The target is a TorD/DmsD family molecular chaperone from Deferribacterales: MDYIKVNVISHILSVFFYDPKDIFADESEELFKEYEEVIRDYGSEYLDVFKNIKNSFYQLDLEELRVDYAKLFVGPFKLLAYPYGSVYLEEEKLLNGITTKEVEKLYLRANLELSDVKNVTADHIAVELEFISYMAHKLSENSNDNESLEILSEFIEKYYRPFASQLSKDIIKNAETEFYKNIGKMLELFTESLSNLDLSKKY

The starting nanobody, numbered sequentially along its chain: QVQLQESGGGLVQPGGSLRLSCAASGTPGFYSLNGWYRQAPGKERELVASIMVFSLISYAESVEGRFTISRDNVKNTLYLQMNSLKPEDTAMYYCRDFFGRSWGQGTQVTVSS

Here is the predicted structure of the unmutated complex.
Amino acid sequence: MDYIKVNVISHILSVFFYDPKDIFADESEELFKEYEEVIRDYGSEYLDVFKNIKNSFYQLDLEELRVDYAKLFVGPFKLLAYPYGSVYLEEEKLLNGITTKEVEKLYLRANLELSDVKNVTADHIAVELEFISYMAHKLSENSNDNESLEILSEFIEKYYRPFASQLSKDIIKNAETEFYKNIGKMLELFTESLSNLDLSKKY
Amino acid sequence: QVQLQESGGGLVQPGGSLRLSCAASGTPGFYSLNGWYRQAPGKERELVASIMVFSLISYAESVEGRFTISRDNVKNTLYLQMNSLKPEDTAMYYCRDFFGRSWGQGTQVTVSS
């Protein structure tokens, strides 16, 4: 596995799933420039979809982005693209399910704690993408870390891929802005790339 | 390229406290895997604490409960609050950006009676 690419792409995706008001302030041009440079260096197959995200951002104001964000990911009564694993993985489709607890256990095995800064659970897509990015970084520095490889493999196969593959389809279908539609496409591309991964091999 | 500057080190007695800061300048990146590392004489550099955005935090077992990592996104600054310091915490402390392209020069922490 190209752990550096997984680290970079998963991080960039995780950032785009936070509230636009928290991420896109007066420094958005510098953010997009930095991300384009690292994508060109480490994940060039994502460059076209990322440029679409960047270009669509500049065609919208922040309020348009926040309205689409709220409709897709926050809406209290309709599950358009609700970004939590338990909603996709469990029959009851509710927050804080059994799979949420299992994800928390994997974070603890990896010596990670979930901060209480915002009202998100461990299986929010942004948190899961941060976890993949963190674990890929660890493995890029020590590919012989068998425990980290086992944790990441179980996480991707059981909790991430079944969730993110369906979430990306819902985003692409329901997004009103090209910005979020292309984030959905980037998530889909990234999630599919992980399905070809042989996490059982060290070499 | 991001430039990192650590500060806040010094000499302190066992049981004391220090607060380390890492200021980032240059391209303002969004840091999800910002970490504090340390290197004692004759040892390899080890991760002390990491913080991703505001969600996931990791601590080395040897500092758990004594050290607290935090981040000020407005100032683009990473902090390490170190309490109940022990002689074995003596090391050069470094910060690192998410993409692994930058290290700071380090700040020395010495815990000695």

All structures and binding changes described here are computed predictions, not experimental observations.

## Step 1: Phe99Leu

Phe99Leu, in CDR3, is predicted to be neutral and is not kept. Phenylalanine lies against target Val8, His11, Glu34, Tyr35 and Val38, whereas leucine retains only Val38. The ring's broader coverage appears dispensable here.

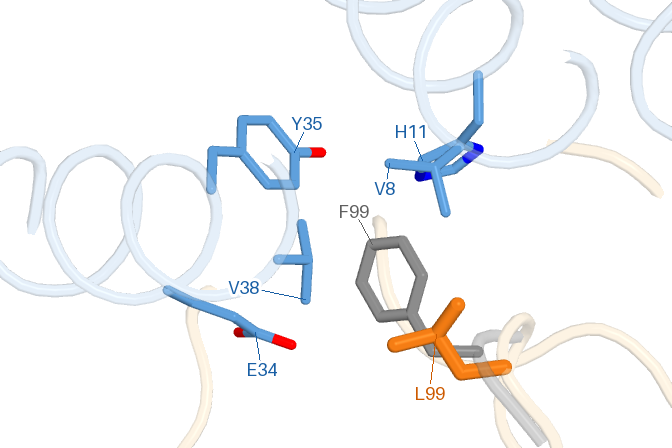
Phe99Leu near target His11, Tyr35 and Val38, with the old side chain gray, the new one orange and target residues blue. Throughout, dashed lines are the polar contacts of just the one model drawn; only those that persist from model to model count as bonds in the text.

## Step 2: Leu56Lys+Ser58Asn

The CDR2 pair Leu56Lys+Ser58Asn ranks far lower than the parent sequence, the best design so far. Leu56 originally nestles among target Tyr107, Leu114, Val127, Glu130 and Phe131, while Ser58 meets target Tyr134. The variant cannot be placed reliably. Burying a charge in this largely hydrophobic pocket is a plausible cause, although either swap could contribute.

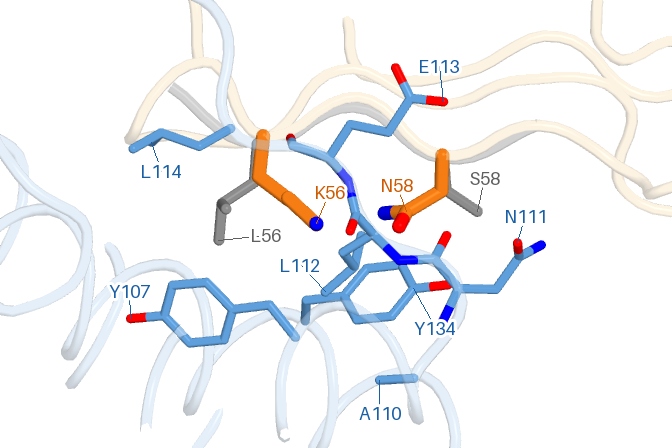
Leu56Lys+Ser58Asn, overlaid on the earlier pose, near target Tyr107, Leu114 and Tyr134.

## Step 3: Leu56Ser+Ile57Asn

With Leu56Ser+Ile57Asn, predicted binding is much weaker, and no dependable binding mode emerges. Small, polar serine probably underfills the pocket. The second swap may also disturb the backbone hydrogen bond between binder Ile57 and target Glu113.

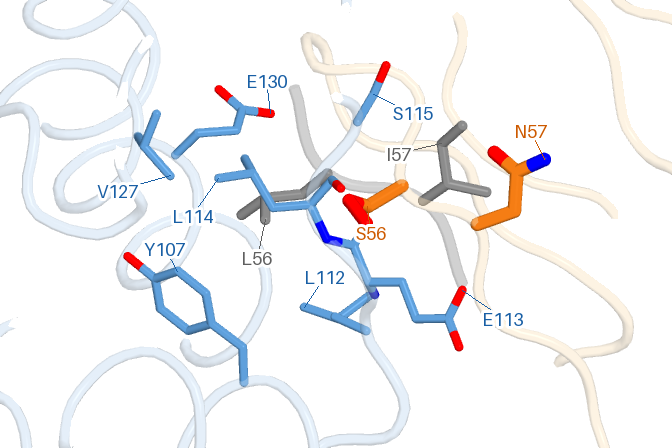
Leu56Ser+Ile57Asn near target Tyr107, Glu113 and Val127.

## Step 4: Leu56Met

Leu56Met leaves the ranking about level, so leucine stays. Methionine keeps target Tyr107 and Phe131 and reaches Leu112, but gives up leucine's other contacts. Binder Ser55 also loses its backbone bond to target Ser115. The pocket seems to tolerate a flexible hydrophobic replacement.

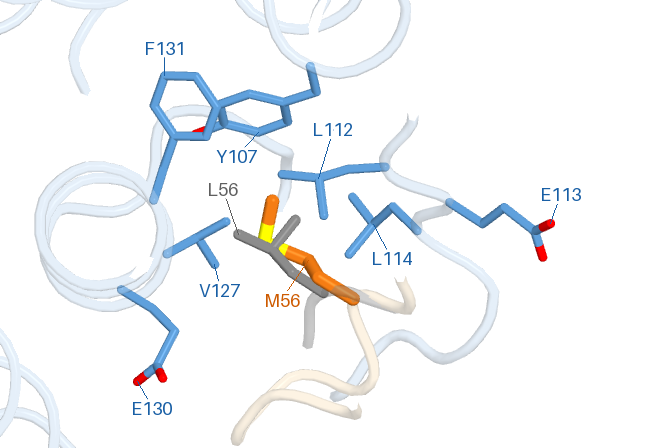
Leu56Met among target Tyr107, Leu112 and Phe131.

## Step 5: Leu56Glu

Leu56Glu is predicted to be strongly deleterious, leaving the binder's placement uncertain. Glutamate would bring a negative charge among nonpolar side chains and close to target Glu130. This swap stands alone, so it gives the clearest evidence yet that position 56 needs hydrophobicity.

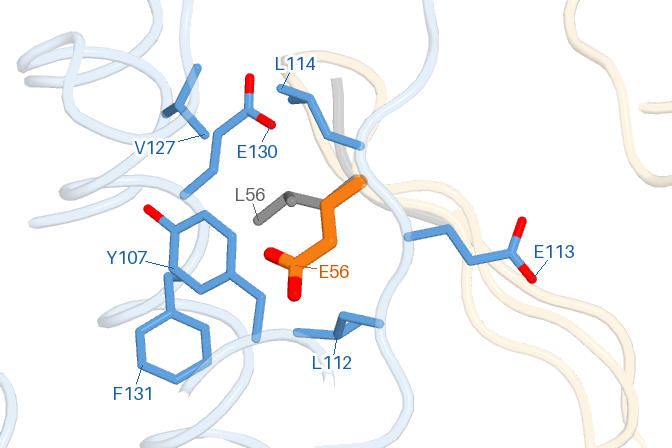
Leu56Glu, overlaid on the earlier pose, near target Val127, Glu130 and Phe131.

## Step 6: Leu56Phe

Predicted binding hardly changes with Leu56Phe. The ring preserves leucine's contacts and adds target Leu112, while binder Ser55 gains a hydrogen bond to target Glu130. The pocket apparently accepts extra bulk without rewarding it, and the parent sequence stands.

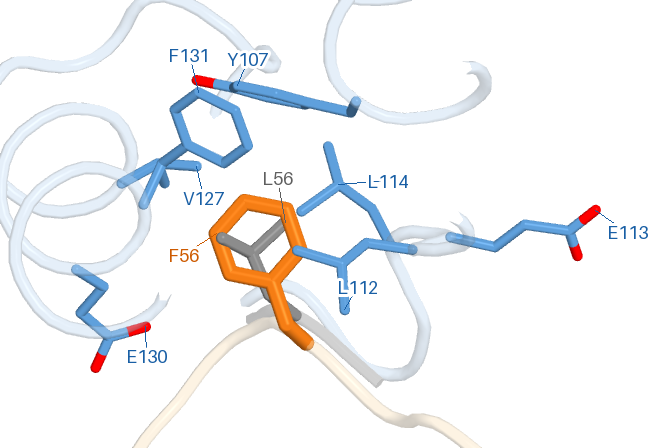
Leu56Phe among target Tyr107, Leu112, Leu114 and Phe131.

## Step 7: Ser32Arg

In CDR1, Ser32Arg is predicted to be neutral and is left behind. Serine has no steady partner, whereas arginine forms a salt bridge with target Glu34. The cost of desolvating and ordering a long charged side chain may cancel that attraction.

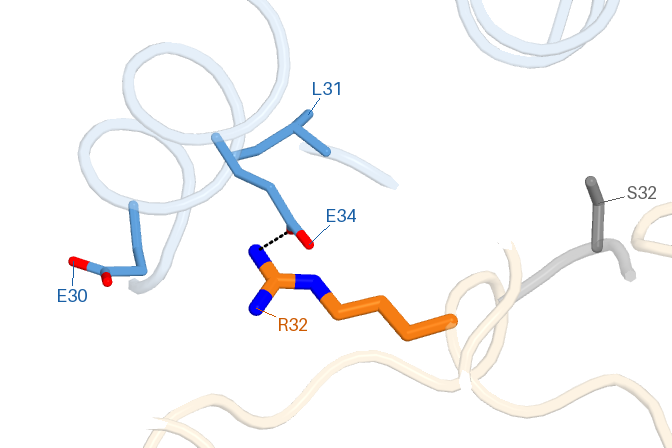
Ser32Arg near target Glu30, Leu31 and Glu34, with the old binder overlaid on the new pose.

## Step 8: Phe98Leu

Phe98Leu ranks alongside the parent sequence without replacing it. The smaller CDR3 side chain still touches target His11 but no longer reaches Asn7, suggesting that the latter contact contributes little.

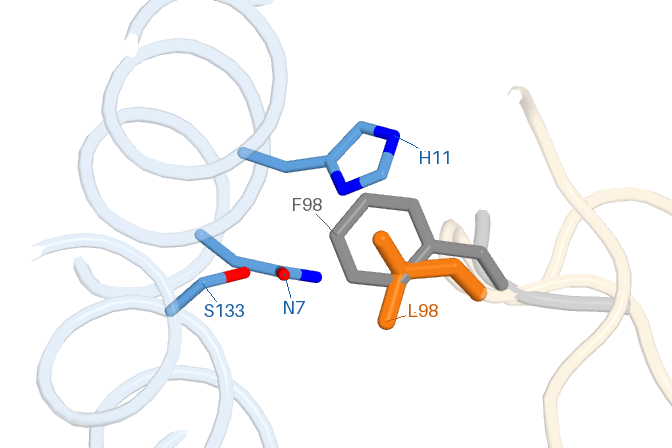
Phe98Leu near target Asn7, His11 and Ser133.

## Step 9: Leu33Asp+Leu56Phe

Leu33Asp+Leu56Phe makes little predicted difference and is not adopted. Leu33, in CDR1, has no stable target contact, and aspartate there sits near the like charge of target Glu130. Phe56 fills its pocket as before. Binder Tyr37 gains hydrogen bonds to target His137 and Glu141, while binder Phe98 leaves target Asn7 and His11. These gains and losses may balance.

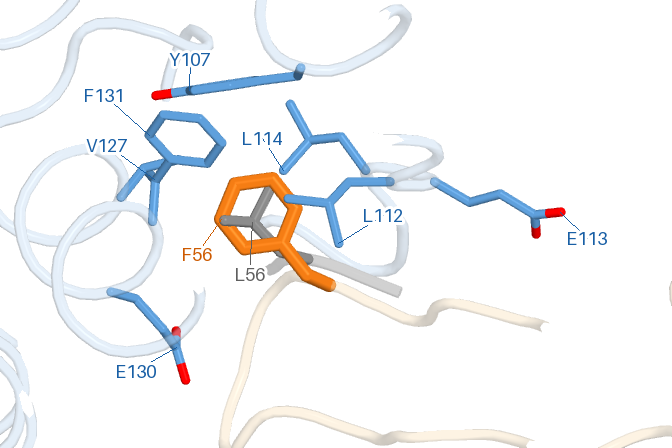
The Leu56Phe swap of this pair, among target Tyr107, Leu114 and Phe131.

## Step 10: Phe54Arg

With Phe54Arg, in CDR2, the modelled interface improves, and this variant becomes the parent sequence. Phenylalanine touches only target Val117. Arginine instead lies along target Tyr18, Asp22 and Lys118, forms a salt bridge with Asp22, and bonds through its backbone to target Glu130. Neighboring binder Val53 also gains contact with target His11. A long side chain with a positive tip seems to suit this polar patch, despite the nearby charge of Lys118.

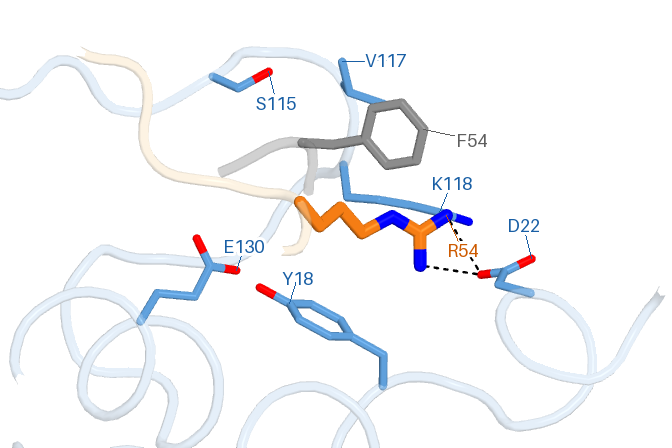
Phe54Arg near target Tyr18, Asp22, Lys118 and Glu130.

## Step 11: Ser55Trp+Phe99Asn

Ser55Trp+Phe99Asn ranks far lower. Tryptophan keeps serine's backbone bonds and reaches target Lys118 and Val120, but sacrifices the hydrogen bond to target Tyr18. Asn99 only grazes the edge of the helical surface that phenylalanine covers. Losing either the polar bond or the hydrophobic cover could explain the drop.

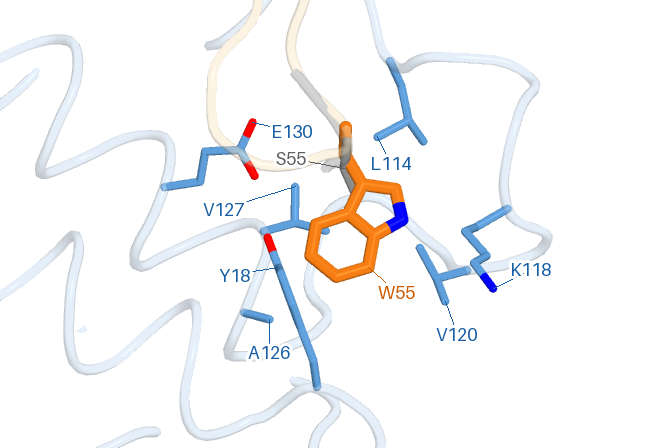
Ser55Trp near target Tyr18, Lys118, Val120 and Val127.

## Step 12: Ile57Leu+Tyr59Phe

The CDR2 swaps Ile57Leu+Tyr59Phe are predicted to be neutral and are not retained. Leu57 preserves the backbone bond to target Glu113 and adds contact with Ser115, while Phe59 rests against Glu113 as tyrosine does. These interactions with Glu113 probably depend on the main chain and the ring, both of which survive.

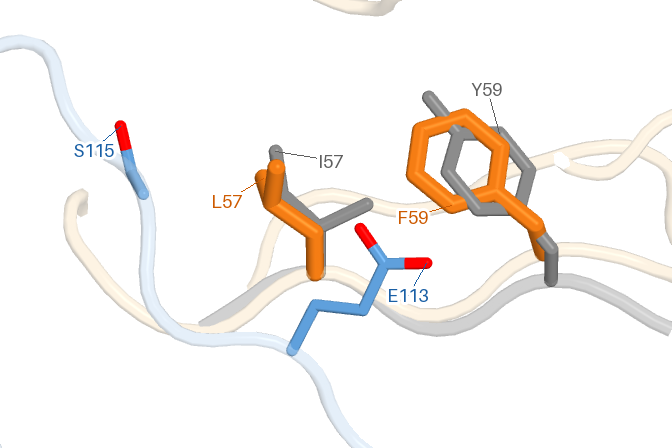
Ile57Leu+Tyr59Phe beside target Glu113 and Ser115.

## Step 13: Thr27Asn

Thr27Asn leaves predicted binding essentially unchanged, so threonine stays. This CDR1 residue brushes target Glu30 and Glu34 before the swap and only Glu34 afterward, consistent with a peripheral role.

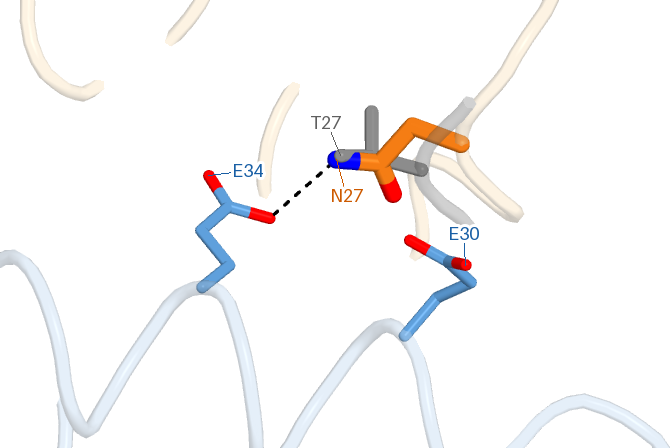
Thr27Asn near target Glu30 and Glu34.

## Step 14: Arg54His+Phe98Leu

The modelled interface deteriorates with Arg54His+Phe98Leu. Histidine, shorter and mostly uncharged, keeps only target Lys118, losing the Asp22 salt bridge, the Tyr18 contact and the backbone bond to Glu130. Leu98 again retains target His11. Because Phe98Leu alone is neutral in step 8, losing arginine is the likelier cause, though the parent sequence differs.

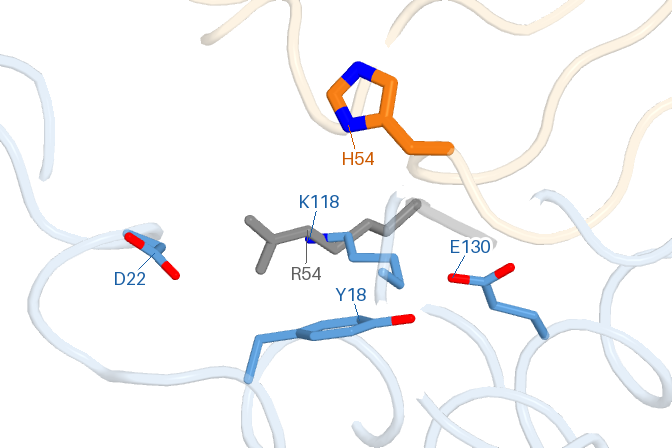
Arg54His near target Tyr18, Asp22, Lys118 and Glu130.

## Step 15: Leu33Ser+Phe99Leu

Leu33Ser+Phe99Leu makes predicted binding much stronger, and both swaps join the parent sequence. Where Leu33 has no steady partner, serine hydrogen-bonds to target His11. Leu99 covers target Val8, His11, Tyr35 and Val38, giving up only Glu34. Elsewhere, binder Tyr37 gains a hydrogen bond to target Glu141, while binder Ser58 loses one to target Tyr134.

The smaller side chains may let the binder settle better around His11. Phe99Leu alone is neutral in step 1, which points toward Ser33 or the combination, but Leu33Ser is never tested separately.

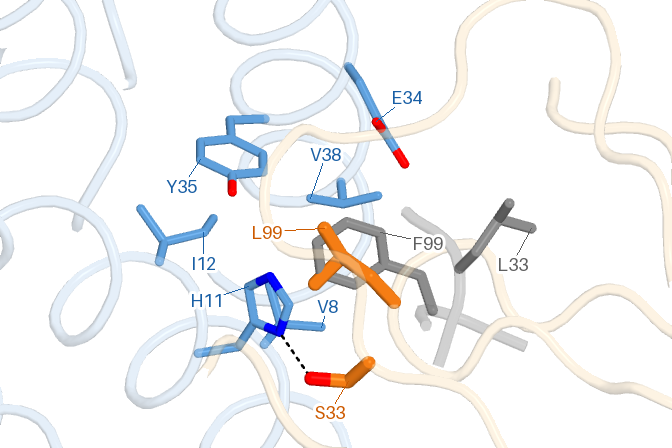
Leu33Ser+Phe99Leu near target Val8, His11, Tyr35 and Val38.

## Step 16: Ser58Gly+Phe98Lys

Ser58Gly+Phe98Lys is predicted to be highly deleterious. In the parent sequence, Ser58 rests on target Tyr134 and Phe98 now meets target His137. Glycine barely reaches the target, and lysine finds no lasting partner. Hydrogen bonds from binder Ser33 and Tyr37 also disappear, suggesting a wider disturbance that cannot be assigned to either swap.

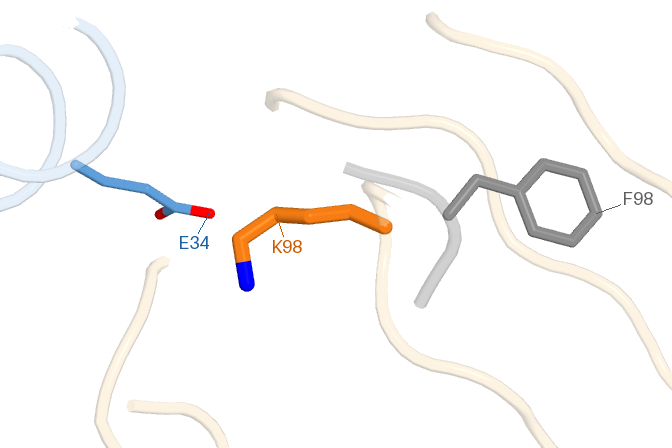
Phe98Lys near target Glu34, with the old binder overlaid on the new pose.

## Step 17: Pro28Ile

Pro28Ile ranks about the same and is not carried forward. Proline skims target Glu27 and Glu34, while isoleucine makes no persistent contact. This part of CDR1 apparently has little to lose.

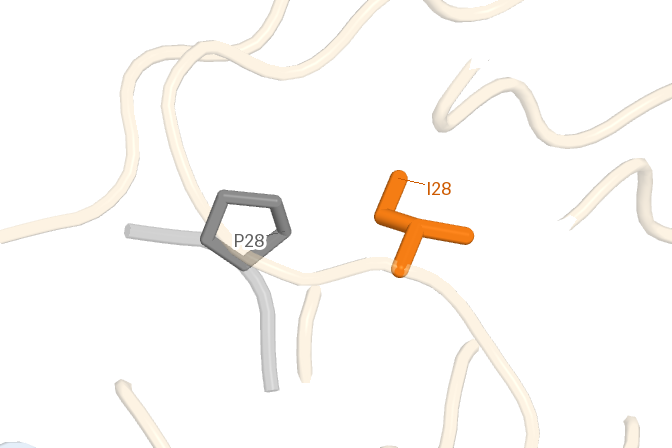
Pro28Ile, with the old binder overlaid on the new pose and no target residue close enough to draw.

## What the predictions favor

The best design comes from step 15, carries Leu33Ser+Phe54Arg+Phe99Leu and ranks far higher than the start: QVQLQESGGGLVQPGGSLRLSCAASGTPGFYSSNGWYRQAPGKERELVASIMVRSLISYAESVEGRFTISRDNVKNTLYLQMNSLKPEDTAMYYCRDFLGRSWGQGTQVTVSS

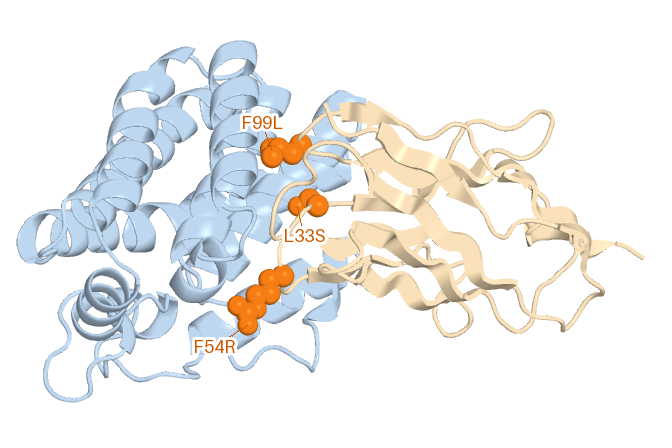
The final complex, with the target pale blue, the binder pale orange and the Leu33Ser+Phe54Arg+Phe99Leu side chains as orange spheres.

The predictions favor a hydrophobic anchor at binder position 56, in the pocket around target Tyr107, Leu114 and Phe131. Leucine, methionine and phenylalanine all serve. On either side, binder residues 55 and 57 pair their backbones with target Ser115 and Glu113. Position 99 appears to need a nonpolar side chain against target Val8, Tyr35 and Val38, and leucine is enough.

Around these anchors, the favored design makes specific polar pairs: Arg54 with target Asp22, Ser33 with target His11, Ser55 with target Tyr18, and Tyr37 and Arg96 with target Glu141.

The predictions argue most clearly against charge at position 56. With less certainty, because the swaps come in pairs, they also disfavor serine there, histidine at 54, tryptophan at 55, glycine at 58, lysine at 98 and asparagine at 99. The swaps tried at 27, 28 and 32 offer no predicted gain, even when one adds a salt bridge.